# Substitutions in an antibody Fv against a single-stranded DNA-specific exonuclease

Target, a single-stranded DNA-specific exonuclease from Gammaproteobacteria: MLARGGQMFPEPLFDGHFRLLQQRLVGERHLKVMVEPVGGGPLLDGIAFNVDTALWPDNGVREVQLAYKLDINEFRGNRSLQIIIDNIWPI

Starting Fv, numbered sequentially along each chain: VH: QVQLQQSGAEVMKPGASVKISCKGTGYLSNNDFTEWVKQRPGHGLERIGEISARYGLTNYNEKFRGKATFTADKSSKTAYMQLSSLTSEDSAVYYCARRPIFDDDEIYWGQGTSVTVSS VL: DVLMTQTPLSLPVSLGDQASISCRSSQSILEQLQNSNFEWYLQKPGQSPKLLIYKVSDRASGVPDRFSGSGSGTDFTLKISRVEAEDLGVYYCFQSNPLPATFGGGTKLEIK

This is the structural model for those sequences.
């Protein structure tokens, strides 16, 4: 009865190992990234909100473990897949 | 296509509060930040802070903590800034601006809202 | 706070002149993997600010190629190769890291 009783499931949370190809702060403390899955796959744009700016960006970090959600960015009628990073760890 | 319409000019007494609106229309990003900027004559531009309605995030310049409060109504694509305990130092033109998170090479500006604090 | 010092405060020019505006920060502006948190804005009289240059040197959409930005660390420059009447107004530099984000004091580009 539980899930059938109108309970909404949480958004899926994914994790993975990525090469960190680009990183920069945008706005005040949000880390915009370009990443590539280590095991293969497309390049992905992403953002981690409210990062510790004493730790990020970090030129020495080339690979990261991410915990993330998927999102669809829609701008000027164009739709693209983006990742919203809940947690980012250097490898 | 993107238009940001701010509420009209306000003349206020010291100690009062004022709430400025910033309504977006057109091809707005679903993932933008609304930023707020103060411009006093002779003082250039000061960034107050930002809000993301989609993610429920707010960040303030410490100088404006306790002075400015951001809120947003996602369904009407409207952001608000409230200024409290007004003094003459709060007399300025206030701008909103929106920057798409994933297309951050673009930024759209409202027309500005003049606030005048006088006795 | 990072102090952004622009020079000159006022830059009188004739149309067609080259113009150069300097912005110096009190702390190094963070650079990471070809990115920088440094921008230039133009505010024409009676108008809102408009983004000209982001990431130190990249022109925003619709910005003519007579505008170019350069710099790193603490020293940044905006150049206009041939000033036109539509270029007149106040130019502001802006940095967004280190926090808090700060604007320069402005440089007024005006006709001699």
């Amino acid at each position: 009865m539980l899930a059938r009783g109108g309970q909404m499931f949480p958004e899926p949370l994914f994790d993975g190992h990525f090469r960190l190809l680009q990183q920069r702060l945008v706005g005040e403390r949000h880390l915009k990234v370009m990443v590539e899955p280590v095991g293969g796959g497309p390049l992905l744009d992403g953002i981690a909100f409210n990062v510790d700016t004493a730790l990020w960006p970090d030129n020495g970090v080339r690979e990261v473990q991410l915990a993330y959600k998927l999102d669809i960015n829609e701008f000027r009628g164009n739709r693209s897949l983006q990742i919203i990073i809940d947690n980012i760890w250097p490898i | 296509q993107v238009q940001l319409q701010q509420s009209g000019a306000e003349v206020m007494k010291p100690g009062a509060s004022v709430k400025i609106s910033c309504k977006g229309t057109g091809y707005l990003s679903n993932n933008d930040f609304t930023e707020w900027v103060k411009q006093r004559p002779g003082h250039g531009l000061e960034r107050i802070g930002e809000i993301s309605a989609r993610y429920g995030l707010t960040n303030y310049n410490e100088k404006f903590r306790g002075k400015a409060t951001f809120t947003a109504d996602k369904s009407s694509k409207t952001a608000y800034m409230q200024l409290s305990s007004l003094t003459s130092e709060d007399s300025a033109v206030y701008y909103c601006a929106r920057r798409p998170i994933f297309d951050d090479d673009e930024i759209y500006w409202g027309q500005g809202t003049s606030v005048t604090v006088s006795s | 706070d990072v102090l952004m010092t622009q020079t000159p405060l006022s830059l009188p020019v004739s149309l067609g002149d080259q113009a150069s505006i300097s912005c110096r920060s009190s702390q190094s502006i963070l650079e990471q993997l070809q990115n920088s948190n440094f921008e230039w804005y133009l505010q024409k009289p009676g108008q809102s600010p408009k983004l000209l240059i982001y990431k130190v040197s990249d022109r925003a959409s619709g910005v003519p190629d007579r505008f170019s930005g350069s710099g790193s660390g603490t020293d940044f420059t905006l150049k206009i190769s041939r000033v036109e009447a539509e270029d007149l107004g106040v130019y502001y530099c802006f940095q967004s890291n280190p926090l808090p984000a700060t604007f320069g004091g402005g440089t007024k580009l005006e006709i001699k």

All structures and outcomes here are computational predictions, not laboratory measurements.

1. Heavy-chain L57V is predicted to enhance affinity over the starting design. Both leucine and valine at this CDR-H2 position rest against target F49. The shorter, branched valine may fit the ring with less conformational freedom to lose, although the unchanged contact does not itself explain the gain. The variant becomes the baseline.

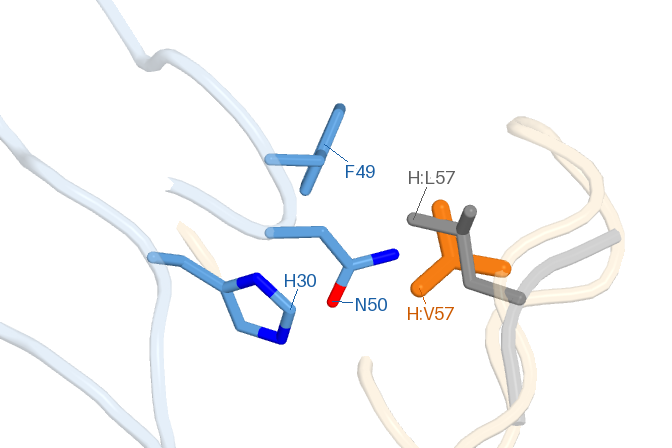
Heavy-chain L57V, with the old side chain in gray, the new one in orange, and target H30, F49 and N50 in blue. Each close-up shows one of several predicted models, with close polar atoms joined by dashes; some don't hold up in repeat predictions, and the text doesn't count them.

2. With light-chain Q32V, the modelled interaction is essentially unaffected. The CDR-L1 glutamine hydrogen-bonds to target N59, whereas valine lies against target Q23 and P57. Light-chain N37 also gains a hydrogen bond to the target L25 backbone. The new contacts may offset the lost one, and the baseline stands.

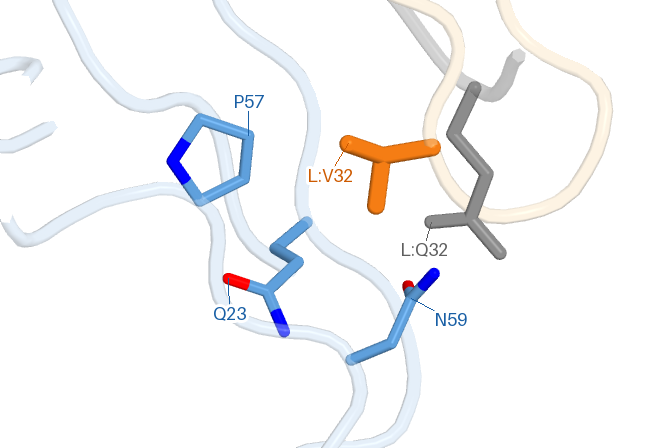
Light-chain Q32V with target Q23, P57 and N59.

3. For heavy-chain L28M, N30Q and N59I, predicted affinity is greatly diminished versus the baseline. In CDR-H1, methionine loses leucine's contact with target R76, and glutamine gives up asparagine's hydrogen bonds to the target backbone at I72 and E74. In CDR-H2, isoleucine meets target H30 but cannot keep the hydrogen bond to target N50. Lost polar pairing plausibly contributes, though no substitution is isolated. The set is discarded.

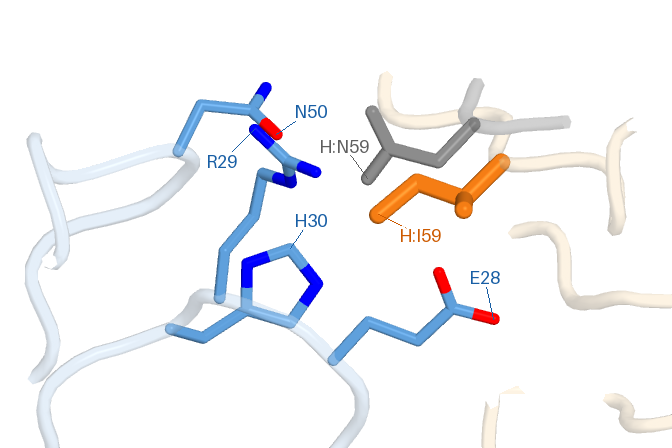
Heavy-chain N59I with target E28, R29, H30 and N50.

4. Heavy-chain N31H underperforms the baseline in predicted binding. The CDR-H1 asparagine only grazes the target, while histidine hydrogen-bonds to target D71 and N73. However, heavy-chain N30 loses its packing against target E74, and heavy-chain D103 its hydrogen bond to target N73. In this setting, accommodating the ring may cost more than its bonds return. Asparagine stays.

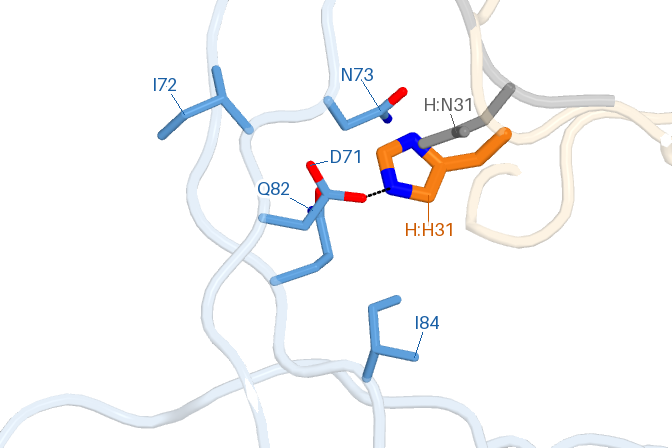
Heavy-chain N31H with target D71, I72, N73, Q82 and I84.

5. With heavy-chain L28Y and Y55W plus light-chain N37V, computed binding holds steady. Tryptophan in CDR-H2 preserves tyrosine's packing against target F49 and I84 but not its hydrogen bond to target D71, which now bonds to heavy-chain N31. Heavy-chain position 28 loosens its contact with target R76, and light-chain position 37 remains marginal. A different aromatic ring thus seems tolerable in CDR-H2, but the set is not adopted.

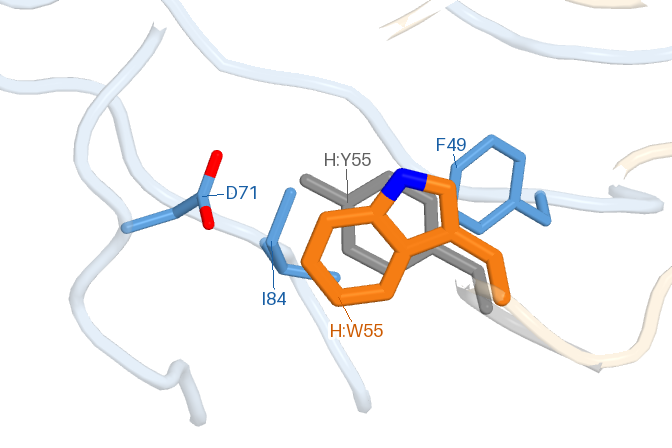
Heavy-chain Y55W with target F49, D71 and I84.

6. Heavy-chain Y55A and N59M with light-chain L99N are predicted to reduce affinity sharply. Alanine still reaches target F49 but loses I84 and D71. Methionine trades the hydrogen bond to target N50 for contact with E28 and R29, while the CDR-L3 asparagine leaves target R29 and bonds to the E28 backbone. Heavy-chain N30 also loses its bonds to the target backbone. Removal of the aromatic ring is one of several plausible causes, and the baseline is kept.

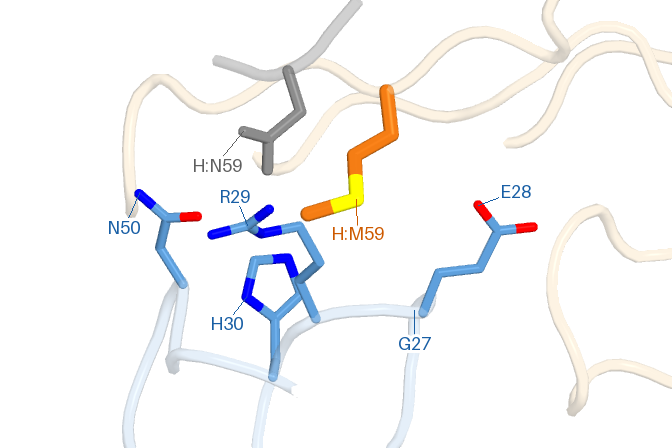
Heavy-chain N59M with target G27, E28, R29, H30 and N50.

7. With heavy-chain F33Y, the modelled interaction suffers severely. The CDR-H1 phenylalanine sits against target H30 and F49, whereas tyrosine leaves both and hydrogen-bonds to the target G27 backbone. New contacts form elsewhere, but hydrogen bonds to target N73 and N59 disappear. The added hydroxyl apparently cannot be accommodated with the ring in its original place. Phenylalanine is retained.

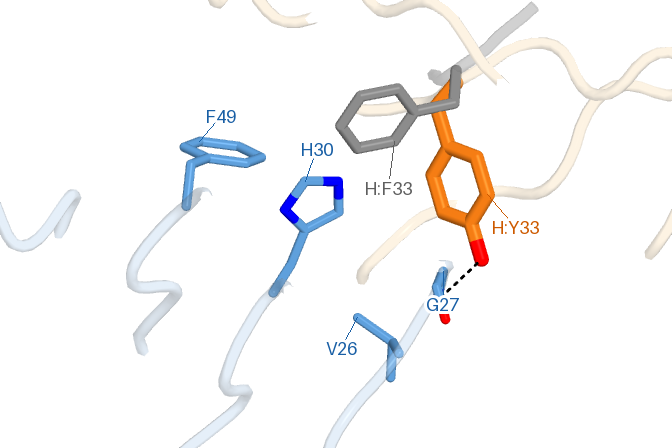
Heavy-chain F33Y with target V26, G27, H30 and F49.

8. For heavy-chain N31G with light-chain L33M and L99A, predicted affinity is improved over the baseline. Glycine removes a side chain that scarcely meets the target. The CDR-L1 methionine reaches target Q23 and N59, where leucine had no persistent contact. The CDR-L3 alanine keeps target E28 but releases R29, and light-chain N97 and A101 gain hydrogen bonds with that glutamate. The smaller residue may let the loop settle closer, although credit cannot be divided. All three substitutions enter the baseline.

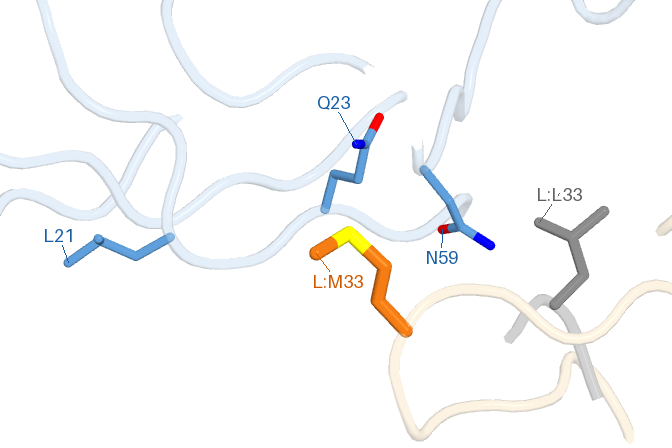
Light-chain L33M with target L21, Q23 and N59, the old binder superimposed on the new pose.

9. Heavy-chain Y27H with light-chain N97S and P100D roughly matches the baseline in predicted binding. Histidine only brushes target R76, against which tyrosine packed. In CDR-L3, serine loses asparagine's packing against target L25 and its bond to the E28 backbone, while aspartate brings a negative charge near that same glutamate. Light-chain N37 gains a bond to the target G27 backbone, but the contacts do not readily explain the tolerance. The baseline is unchanged.

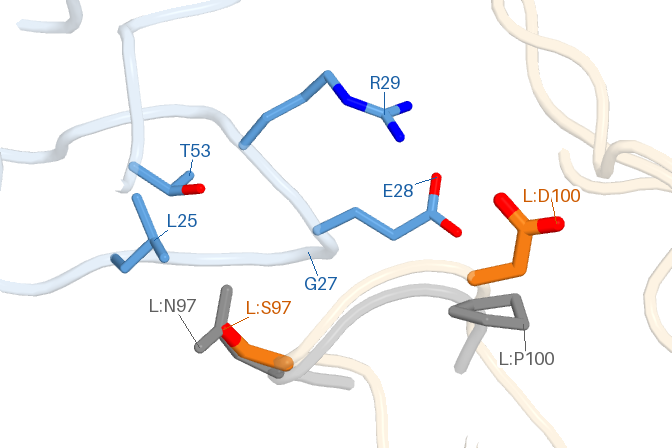
Light-chain N97S and P100D with target L25, G27, E28 and R29.

10. With heavy-chain P100E and F102W plus light-chain N37D, computed binding improves. In CDR-H3, glutamate largely gives up proline's contact with target F75. Tryptophan covers the same target residues as phenylalanine (D45, G46, I47, N73 and Q82), perhaps more fully. The CDR-L1 aspartate turns a marginal position into a salt bridge with target R24. Heavy-chain I101 gains a backbone hydrogen bond to target K32, while CDR-H1 loses several bonds. This trial alone cannot separate the substitutions, and all are carried forward.

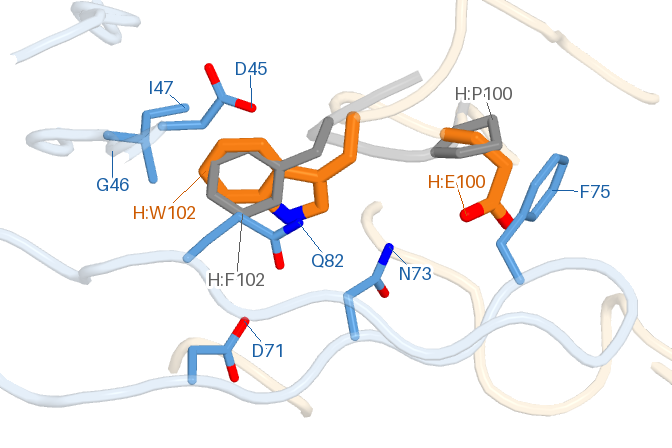
Heavy-chain F102W and P100E with target D45, G46, I47, N73, F75 and Q82.

11. Heavy-chain G31H is predicted to be affinity-neutral. Glycine has no lasting target contact, whereas histidine hydrogen-bonds to target D71, N73 and Q82. Unlike in trial 4, neighboring contacts survive, which may be why there is no penalty. In neither setting do the added bonds bring a net gain, possibly because burying polar groups costs their bonds to water. Glycine stays.

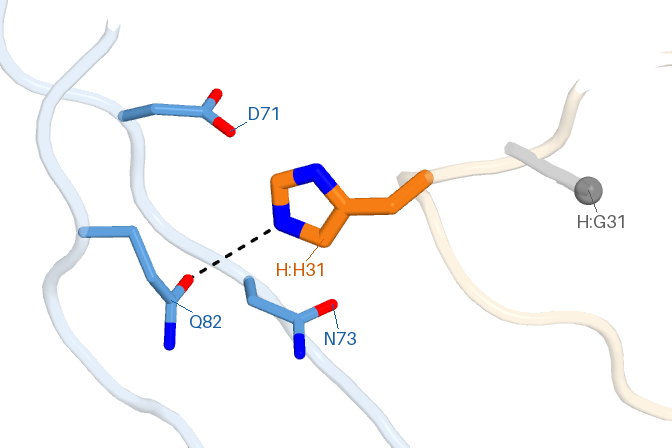
Heavy-chain G31H with target D71, N73 and Q82, the old binder superimposed on the new pose.

12. When light-chain Q32V is tried on the present baseline, the modelled interaction suffers. Glutamine now lies against target R24 and L25 and forms hydrogen bonds with both. Valine again contacts target Q23 and P57, and light-chain N35 loses its bond to target R24. The contrast with trial 2 suggests that glutamine matters more once it joins this polar network. It is retained.

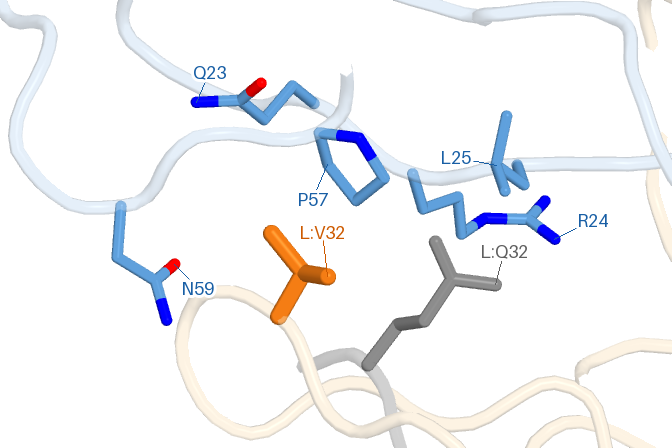
Light-chain Q32V with target Q23, R24, L25, P57 and N59.

13. For heavy-chain V57G with light-chain N35D and N97S, predicted affinity is diminished. Glycine abandons valine's contact with target F49. The CDR-L1 aspartate, despite its complementary charge, fails to replace asparagine's hydrogen bond to target R24, and serine only skims target L25. Because N97S appears in the neutral set of trial 9, the other two substitutions are likelier causes. None is kept.

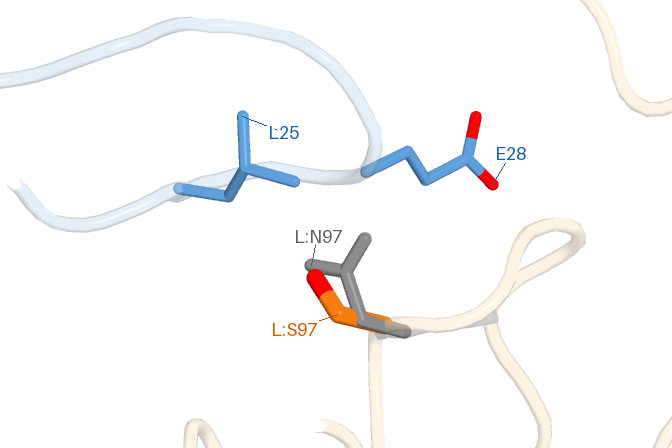
Light-chain N97S with target L25 and E28.

14. Heavy-chain I101S with light-chain N35K and D37Q underperforms the baseline in predicted binding. The CDR-H3 serine loses isoleucine's contacts with target F49 and K32, and heavy-chain W102 shifts from target D45, G46 and Q82 toward V26 and H30. Both light-chain positions release target R24: lysine, which the arginine may repel, finds no stable partner, and glutamine turns to target L25 and G27. Either disturbed loop could account for the decline, and the set is discarded.

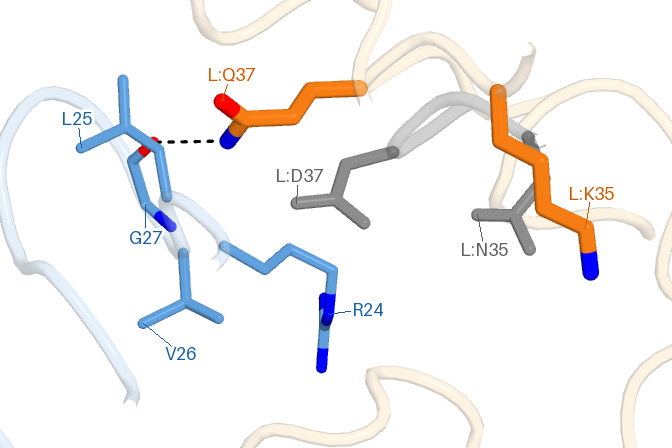
Light-chain D37Q and N35K with target R24, L25, V26 and G27.

15. With light-chain D37N, computed binding holds steady. The salt bridge to target R24 gives way to hydrogen bonds with R24 and the target L25 backbone, so a charge appears unnecessary here. This reversal suggests that the gain in trial 10 owes more to the heavy-chain pair. The baseline keeps aspartate.

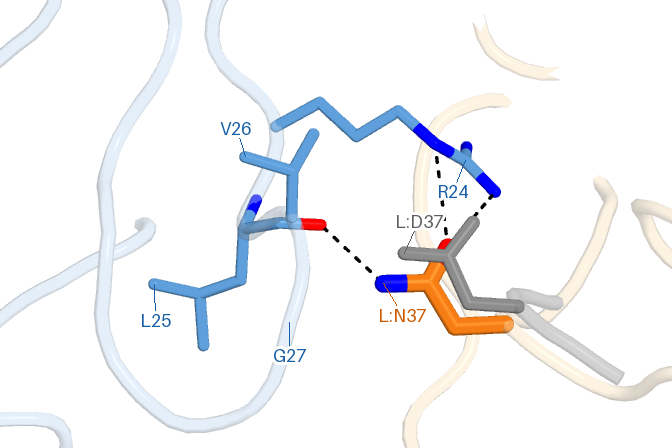
Light-chain D37N with target R24, L25, V26 and G27.

16. Heavy-chain Y55F is an affinity-neutral change in the prediction. Phenylalanine loses the hydrogen bond to target D71 but stays against target F49 and I84. Together with trials 5 and 6, this suggests that the ring matters more than its hydroxyl. Tyrosine remains.

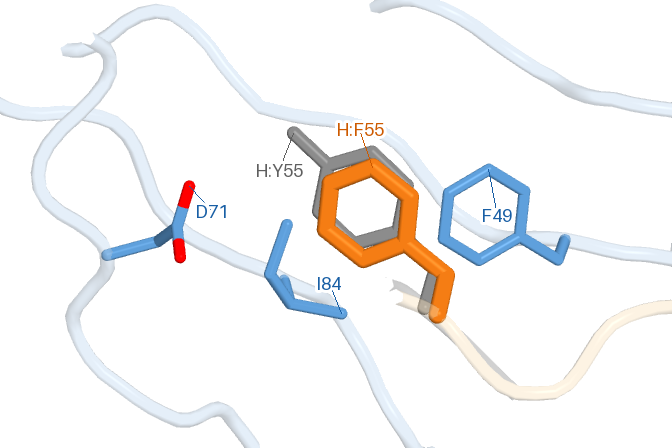
Heavy-chain Y55F with target F49, D71 and I84.

The best design overall comes from trial 10 and is predicted to bind far better than the starting Fv, with a confidently modelled interface. It carries heavy-chain N31G, L57V, P100E and F102W, and light-chain L33M, N37D and L99A.

Final Fv: VH: QVQLQQSGAEVMKPGASVKISCKGTGYLSNGDFTEWVKQRPGHGLERIGEISARYGVTNYNEKFRGKATFTADKSSKTAYMQLSSLTSEDSAVYYCARREIWDDDEIYWGQGTSVTVSS VL: DVLMTQTPLSLPVSLGDQASISCRSSQSILEQMQNSDFEWYLQKPGQSPKLLIYKVSDRASGVPDRFSGSGSGTDFTLKISRVEAEDLGVYYCFQSNPAPATFGGGTKLEIK

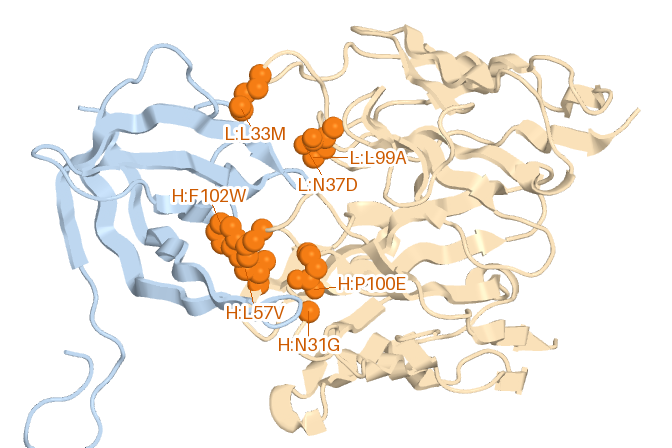
The final complex, with the target in pale blue, the binder in pale orange, and side chains that differ from the start as orange spheres.

Against this target, the predictions favor a nonpolar cluster around target F49. The heavy chain supplies it with phenylalanine at 33, an aromatic ring at 55, valine in preference to leucine at 57, and probably isoleucine at 101. A large aromatic residue at heavy-chain 102 covers the target strand from D45 to I47, along with N73 and Q82.

Around target R24, the predictions favor hydrogen-bonding partners from the light chain: glutamine at 32, probably asparagine at 35, and aspartate or asparagine at 37. A small residue at light-chain 99 appears to suit the approach to target E28. The final model also pairs heavy-chain R47, R54 and E106 with the opposite charges of target E28, D71 and R76, although no trial substitutes them.

The predictions disfavor tyrosine at heavy-chain 33 and show no benefit from histidine at heavy-chain 31. On the weaker evidence of combined substitutions, they also disfavor very small side chains at heavy-chain 55, 57 and 101, a charge at light-chain 35, and nonpolar replacements for heavy-chain N59 that forfeit its hydrogen bond to target N50.